# Minibinder mutations against ribosome-binding factor A

The target was ribosome-binding factor A from Candidatus Limadaptatus.

Target sequence: MKIKFERINSELRKQISLVIGSEMKDPRVSERIVGVTKVSVTPDLRFAKVYLSVFGEDREEIFSVIKSSAGFIRARLRERVDMRLVPELHFVLDNTEQRAAGIEKILAGLDIPKEDDGSDDGE

Starting binder: SKKIRREFRKLLIELLIMLLFILRQYAQIHKGPASEEKERKFLIKKGKKLAKKLVKKYGKGFSKKQKKLFIKNGIKAADLAIEYVKNQ

Computed backbone of the complex, before any changes:
Amino acid sequence: MKIKFERINSELRKQISLVIGSEMKDPRVSERIVGVTKVSVTPDLRFAKVYLSVFGEDREEIFSVIKSSAGFIRARLRERVDMRLVPELHFVLDNTEQRAAGIEKILAGLDIPKEDDGSDDGE
Amino acid sequence: SKKIRREFRKLLIELLIMLLFILRQYAQIHKGPASEEKERKFLIKKGKKLAKKLVKKYGKGFSKKQKKLFIKNGIKAADLAIEYVKNQ
Repeated sequence: MKIKFERINSELRKQISLVIGSEMKDPRVSERIVGVTKVSVTPDLRFAKVYLSVFGEDREEIFSVIKSSAGFIRARLRERVDMRLVPELHFVLDNTEQRAAGIEKILAGLDIPKEDDGSDDGE
Repeated sequence: SKKIRREFRKLLIELLIMLLFILRQYAQIHKGPASEEKERKFLIKKGKKLAKKLVKKYGKGFSKKQKKLFIKNGIKAADLAIEYVKNQ
């Protein structure tokens, strides 16, 4: 039933976000912005595809740390969700925010340092 | 130099990507009528913290003035991101 899976996906997204954001101790993860944008559980509830947004030039390293911690995250989920069988987690990178149209508009309102050699106002 | 200005701009773009993501996530988690002031305070705090982290990790070539300016931009970017999202 579509409504049941949507609720499961939403709850898993929330709880996975909380585990990554507040329970992972690795400073590479705890010091970076990592978001769970989408969760898609299989109909038999055995697997869940977890879409992550990781920002920064070291995003592949941080993604690899989270991916290697899938067992820890799943174990924490067992204590957070009311499911007899918590699905196995498969992580995928999501790059949606890197292409957001608003970046240039906001950037235009910020201050960039002037050059030192007599060129003022960033010409 | 032109290189420093380019790197500063690059780091600002990174900051903005992170702030827009945080704002989107905040709205999804707090779907009720979160007060605008509560959302603004949260994002300003995050913008300042993120700007400090980015300068510490990637801002080796920046002068003290440039580092201070970057952190000021982190606060300003939070306000601008909220206004952008409100007007979309």

All structures and effects described here were predicted, and none was measured.

## The binder's first helix and neighboring positions

The first step made L12F/F21E/Q28E/L50Y in the binder. L12 had packed against target L107, L110 and I112, and F21 against a broad patch including target I33, V34 and F55. Q28 had grazed target R13, and L50 had touched target I33. Evaluated against the target, the variant showed a predicted loss in affinity. It had no reliable pose and was dropped. Putting a charge on the largely nonpolar patch under F21 was a plausible cause, although no mutation was isolated.

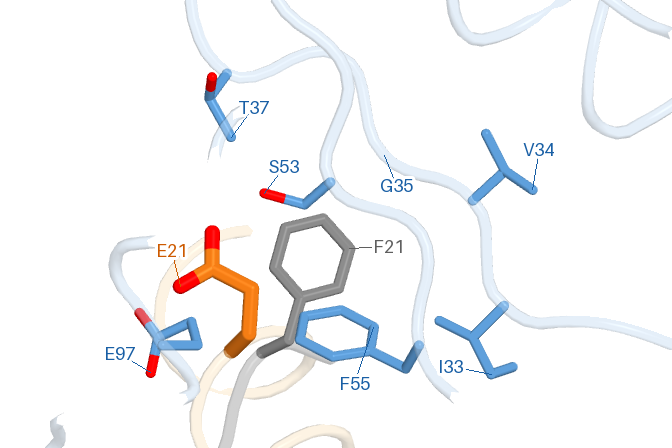
F21E overlaid on the starting pose near target I33, V34 and F55, with the old side chain gray, the new one orange and target residues blue. Dashes in these pictures mark polar contacts in a single prediction; a bond that most other predictions lack is treated as absent in the text.

The next step was K10R/L16Y. Binder K10 had no steady contact, whereas L16 lay against target I103, I106, L107 and L110. The pair was predicted to reduce binding. The complex could not be modelled with confidence, and the starting design was kept. Tyrosine may have been too bulky for this aliphatic cluster.

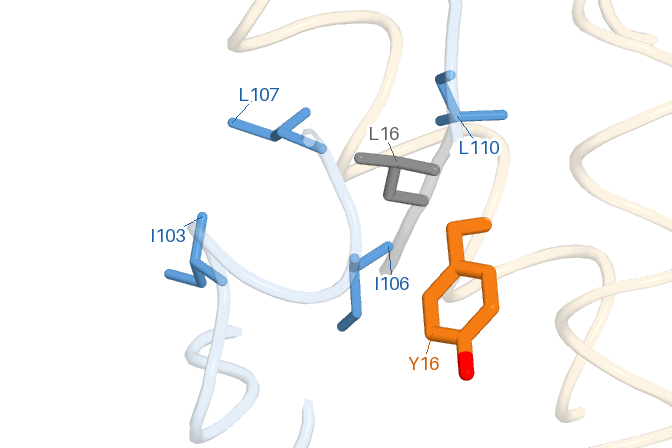
L16Y with target I103, I106, L107 and L110.

R5F/F8M/F21H/L80K again changed the binder's F21. Of the other residues, R5 had touched target I112, F8 target I112 and P113, and L80 target I106, G109 and L110. The sequence containing these mutations was predicted to bind more loosely. It lacked a dependable pose and was discarded. Histidine and lysine both brought polar groups to hydrophobic contacts, which probably contributed.

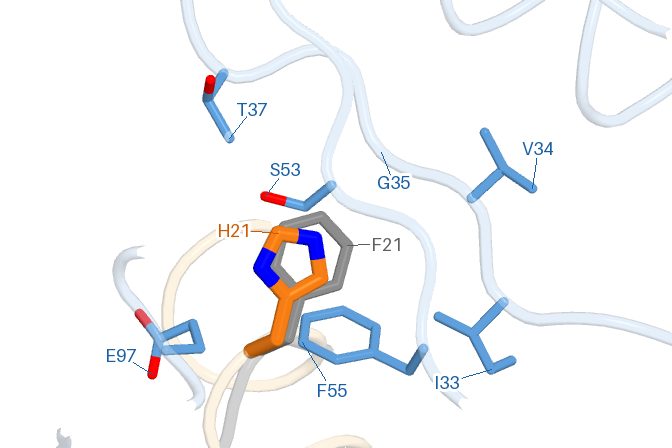
F21H overlaid on the starting pose near target I33, T37 and F55.

## The two ends of the first helix

Q28F replaced the binder glutamine that had only brushed target R13. In the prediction, this binder outperformed the running best by a wide margin, and it took its place. F28 packed against target S10, R13 and K14. Elsewhere, binder L20 gained target A100, binder I29 gained target S17, and binder K57 switched its salt bridge from target D58 to E57 while leaving the like-charged target R32. Arginine and lysine have long nonpolar stems, and a ring resting on them likely anchored this end of the helix.

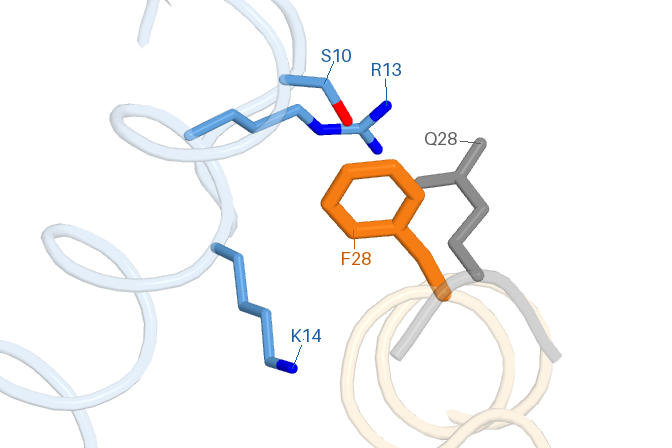
Q28F with target S10, R13 and K14.

R9K altered a binder arginine that formed a salt bridge with target E104 and lay against target L107 and I112. The variant showed essentially no change in predicted affinity. Lysine kept the packing but lost the salt bridge, suggesting that this ion pair added little. The running best retained R9.

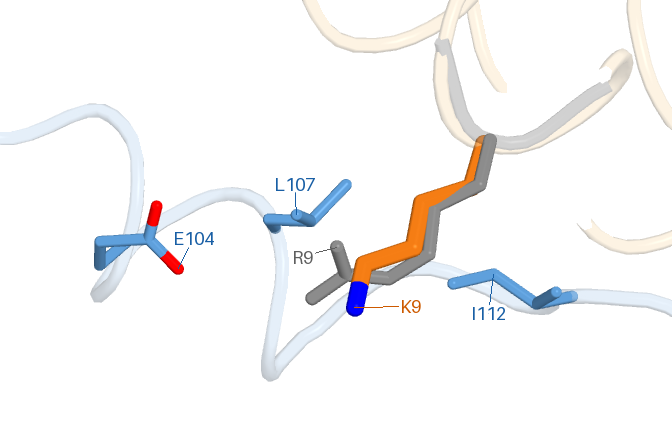
R9K with target E104, L107 and I112.

## The middle of the first helix and the third helix

In I13M/Q66E, binder I13 had contacted target I103 and L107, and Q66 had contacted target P113. The modelled effect was to reduce binding, so neither mutation was kept. Both new residues had the same partners as before, leaving the loss unexplained by contacts. The glutamate may have been unwelcome near the target's acidic tail.

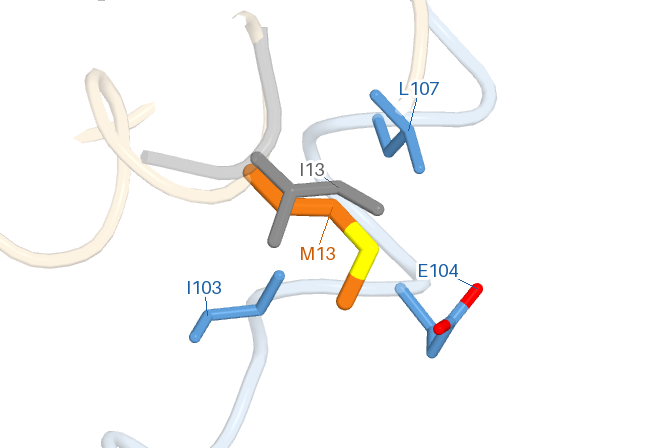
I13M with target I103, E104 and L107.

L20E/L80T replaced two binder leucines that shared target I106. L20 also touched target A100, and L80 target G109 and L110. This sequence was predicted to bind far more loosely. No credible pose emerged, and both leucines stayed. A carboxylate and a short polar side chain were probably poor covers for this hydrophobic surface, though their effects could not be separated.

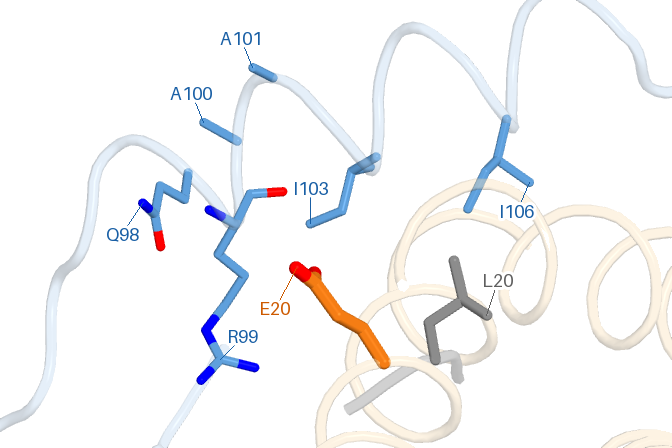
L20E with target A100, I103 and I106.

I17R changed a binder residue that packed against target F55, Q98 and I103. The binder was computed to underperform the running best and was set aside. R17 still reached target F55 and I103 but not Q98. Binder L20 also lost target A100, and binder F21 lost target T37. A long, charged side chain between two hydrophobic target residues apparently disturbed the neighboring packing.

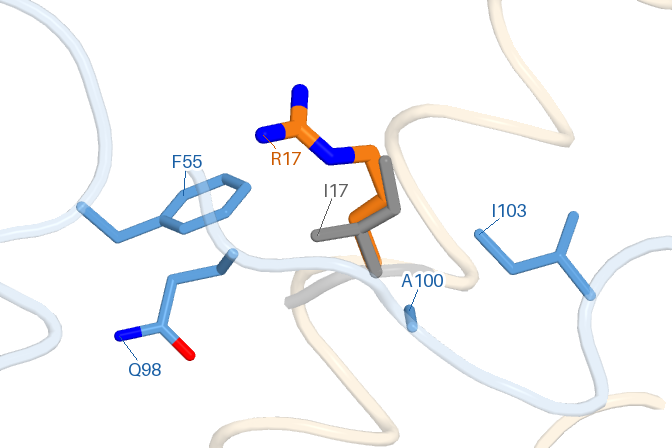
I17R with target F55, Q98, A100 and I103.

Q25V/K76R changed two polar contacts. Binder Q25 had hydrogen-bonded to target R13 and the backbone of target V36. K76 had bonded to the target G109 backbone, touched target L110 and formed a salt bridge with target D111. The variant showed a large predicted loss in affinity. Its placement was uncertain, and it was not carried forward. Valine cannot make side-chain hydrogen bonds, whereas arginine preserves the charge, so Q25V was the likelier cause, though it was not tested alone.

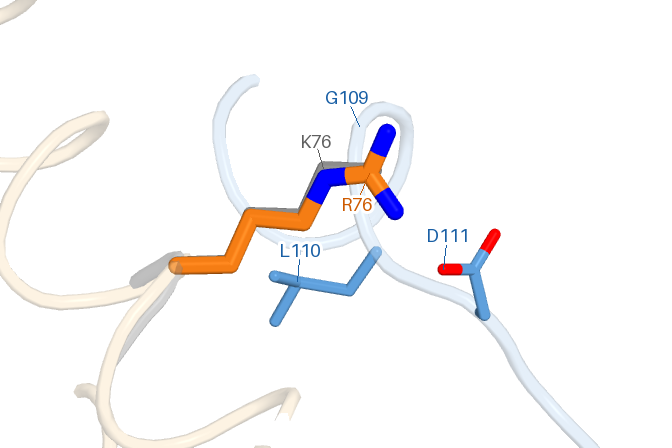
K76R overlaid on the earlier design's pose near target G109, L110 and D111.

## Around target R13 and K14

The following step was I29L/K31P. Binder I29 had rested on target S17 and L18, while K31 sat in a loop without a steady contact. The pair was predicted to boost binding and became the running best. L29 kept both partners and added target K14, while P31 stayed clear of the target. Leucine may have fitted the target helix better, or proline may have stiffened the binder loop.

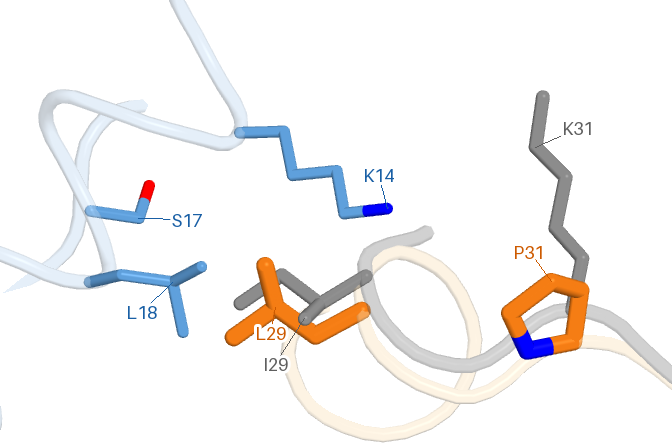
I29L/K31P with target K14, S17 and L18.

M18E/F28E introduced two acids. Binder M18 had packed on target I33 and F55, and F28 on target R13 and K14. The sequence was predicted to bind much more loosely. It yielded no trustworthy pose and was rejected. Each mutation exchanged nonpolar packing for charge, so either could have been responsible.

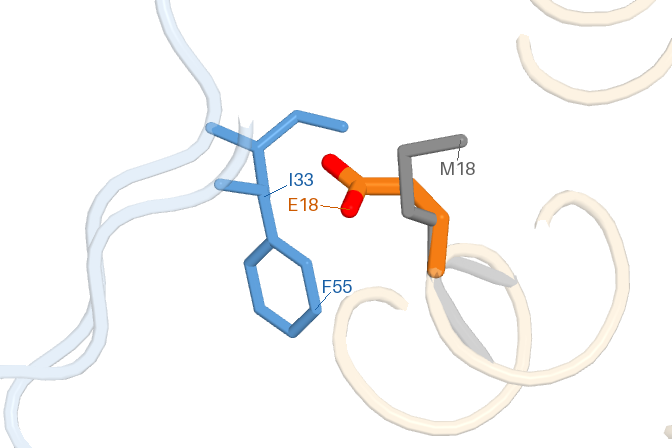
M18E overlaid on the earlier design's pose near target I33 and F55.

F28E was then made alone, replacing the binder ring that lay on target R13 and K14. The binder was predicted to fall far short of the running best. Again no pose was reliable, and F28 remained. This mutation sufficed for a large loss without M18E. Although glutamate complemented the two positive charges, the site appeared to reward a broad packing surface, and exposed ion pairs often contribute little in water.

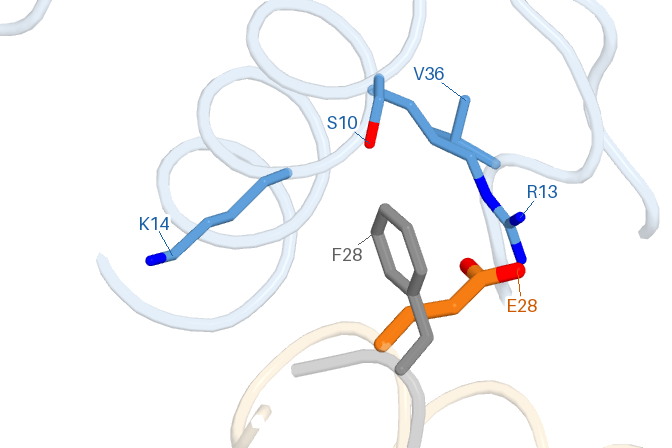
F28E overlaid on the earlier design's pose near target S10, R13, K14 and V36.

## Along the target's C-terminal region

I13V/L20V/Q25N/Y84F trimmed four binder side chains. I13 had touched target I103 and L107, L20 had touched target A100 and I106, and Q25 had hydrogen-bonded to target R13. Y84 had packed on target A101, G102, K105 and I106 and bonded to the G102 backbone. The variant showed a large loss in predicted affinity. It could not be placed confidently and was dropped. The mutations were chemically conservative, but shorter reach and the missing tyrosine hydroxyl may together have weakened several contacts.

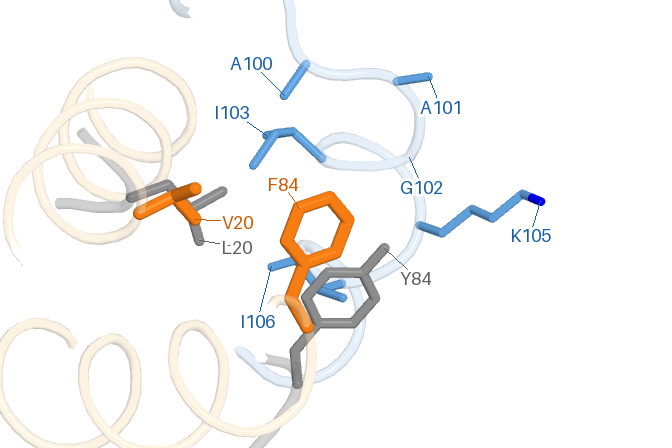
Y84F and L20V with target A100, A101, G102, I103, K105 and I106.

In K53H/N73M, binder K53 had made only marginal contact with target E31. N73 had packed on target L110 and hydrogen-bonded to the target D111 backbone. The mutations were predicted to reduce binding and were not kept. H53 had no steady contact, and M73 touched target L110 and I112 without the hydrogen bond. Binder R5 and F8 both lost target I112, and R5 also lost target E115. Methionine may have displaced the target's tail, which asparagine had helped to hold.

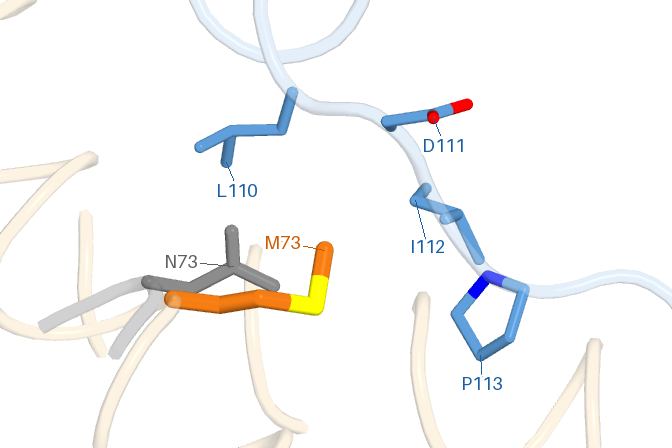
N73M with target L110, D111, I112 and P113.

K2R changed a binder lysine that lay against target E115. The sequence was predicted to bind about as tightly as before, so K2 stayed. R2 only skimmed target E115, consistent with a peripheral position where either basic residue served.

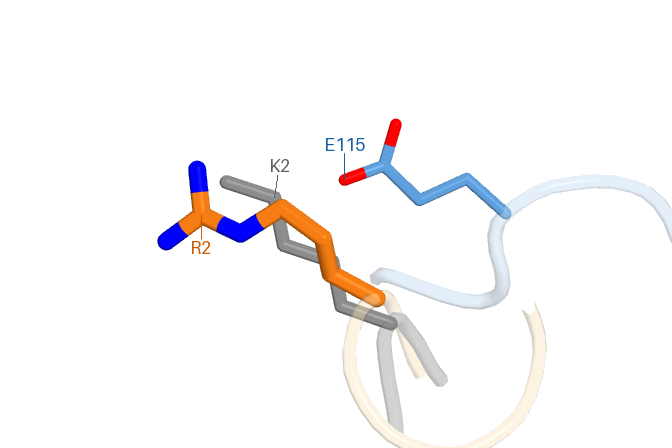
K2R with target E115.

In I13M/L16V/S35G/L80M, binder I13 had touched target I103 and L107, and L16 had touched both of these plus target I106 and L110. S35 had no steady contact, and L80 had covered target I106, G109 and L110. This binder was predicted to outperform the running best and replaced it. M13 kept only target L107, V16 kept target I103 and I106, M80 kept all its partners, and G35 made no steady contact. Binder K65 gained a salt bridge with target D117, while binder L12 lost target I112 and binder L29 lost target L18.

The thinner packing did not readily explain the gain, and no single mutation could be credited. The hydrophobic side chains may have fitted better as a set. I13M had also appeared in a variant predicted to be weaker, so its effect depended on context or was outweighed by accompanying mutations.

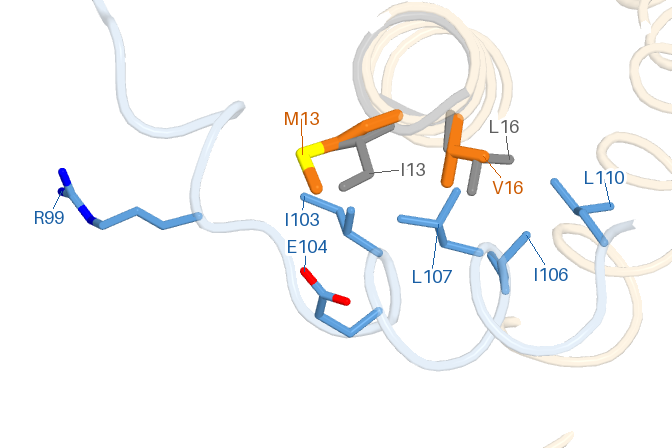
L16V and I13M with target I103, I106, L107 and L110.

## The resulting design

The best design overall carried I13M/L16V/Q28F/I29L/K31P/S35G/L80M. Its interface was modelled with confidence, and it was predicted to bind far better than the starting design.

Final binder: SKKIRREFRKLLMELVIMLLFILRQYAFLHPGPAGEEKERKFLIKKGKKLAKKLVKKYGKGFSKKQKKLFIKNGIKAADMAIEYVKNQ

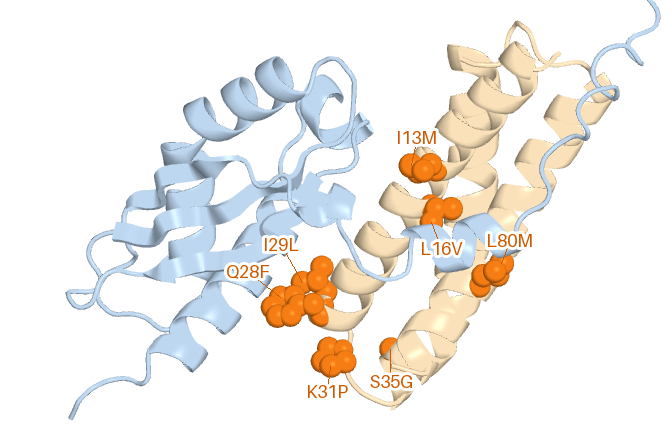
The final complex, with the target pale blue, the binder pale orange and side chains that differ from the start as orange spheres.

## What the target wants from a binder

The predictions favored nonpolar coverage of two target surfaces. Binder I17, M18 and F21 covered the patch around target I33 and F55. Binder positions 12, 13, 16, 20 and 80 covered target I103, I106, L107 and L110, where aliphatic residues and methionine were accommodated. The clearest single gain came from phenylalanine at binder position 28, against target R13 and K14, and the neighboring leucine at 29 belonged to a further improvement.

The favored designs also kept binder Q25, N73, K76 and Y84, each hydrogen-bonded to the target backbone, although none was mutated alone. Exchanges between lysine and arginine at binder positions 2 and 9 made little predicted difference.

The predictions argued most directly against arginine at binder position 17 and glutamate at 28. Combined mutations also suggested avoiding charged or polar residues at 18, 20, 21 and 80, a bulky ring at 16, and the removal of hydrogen bonds to the target backbone.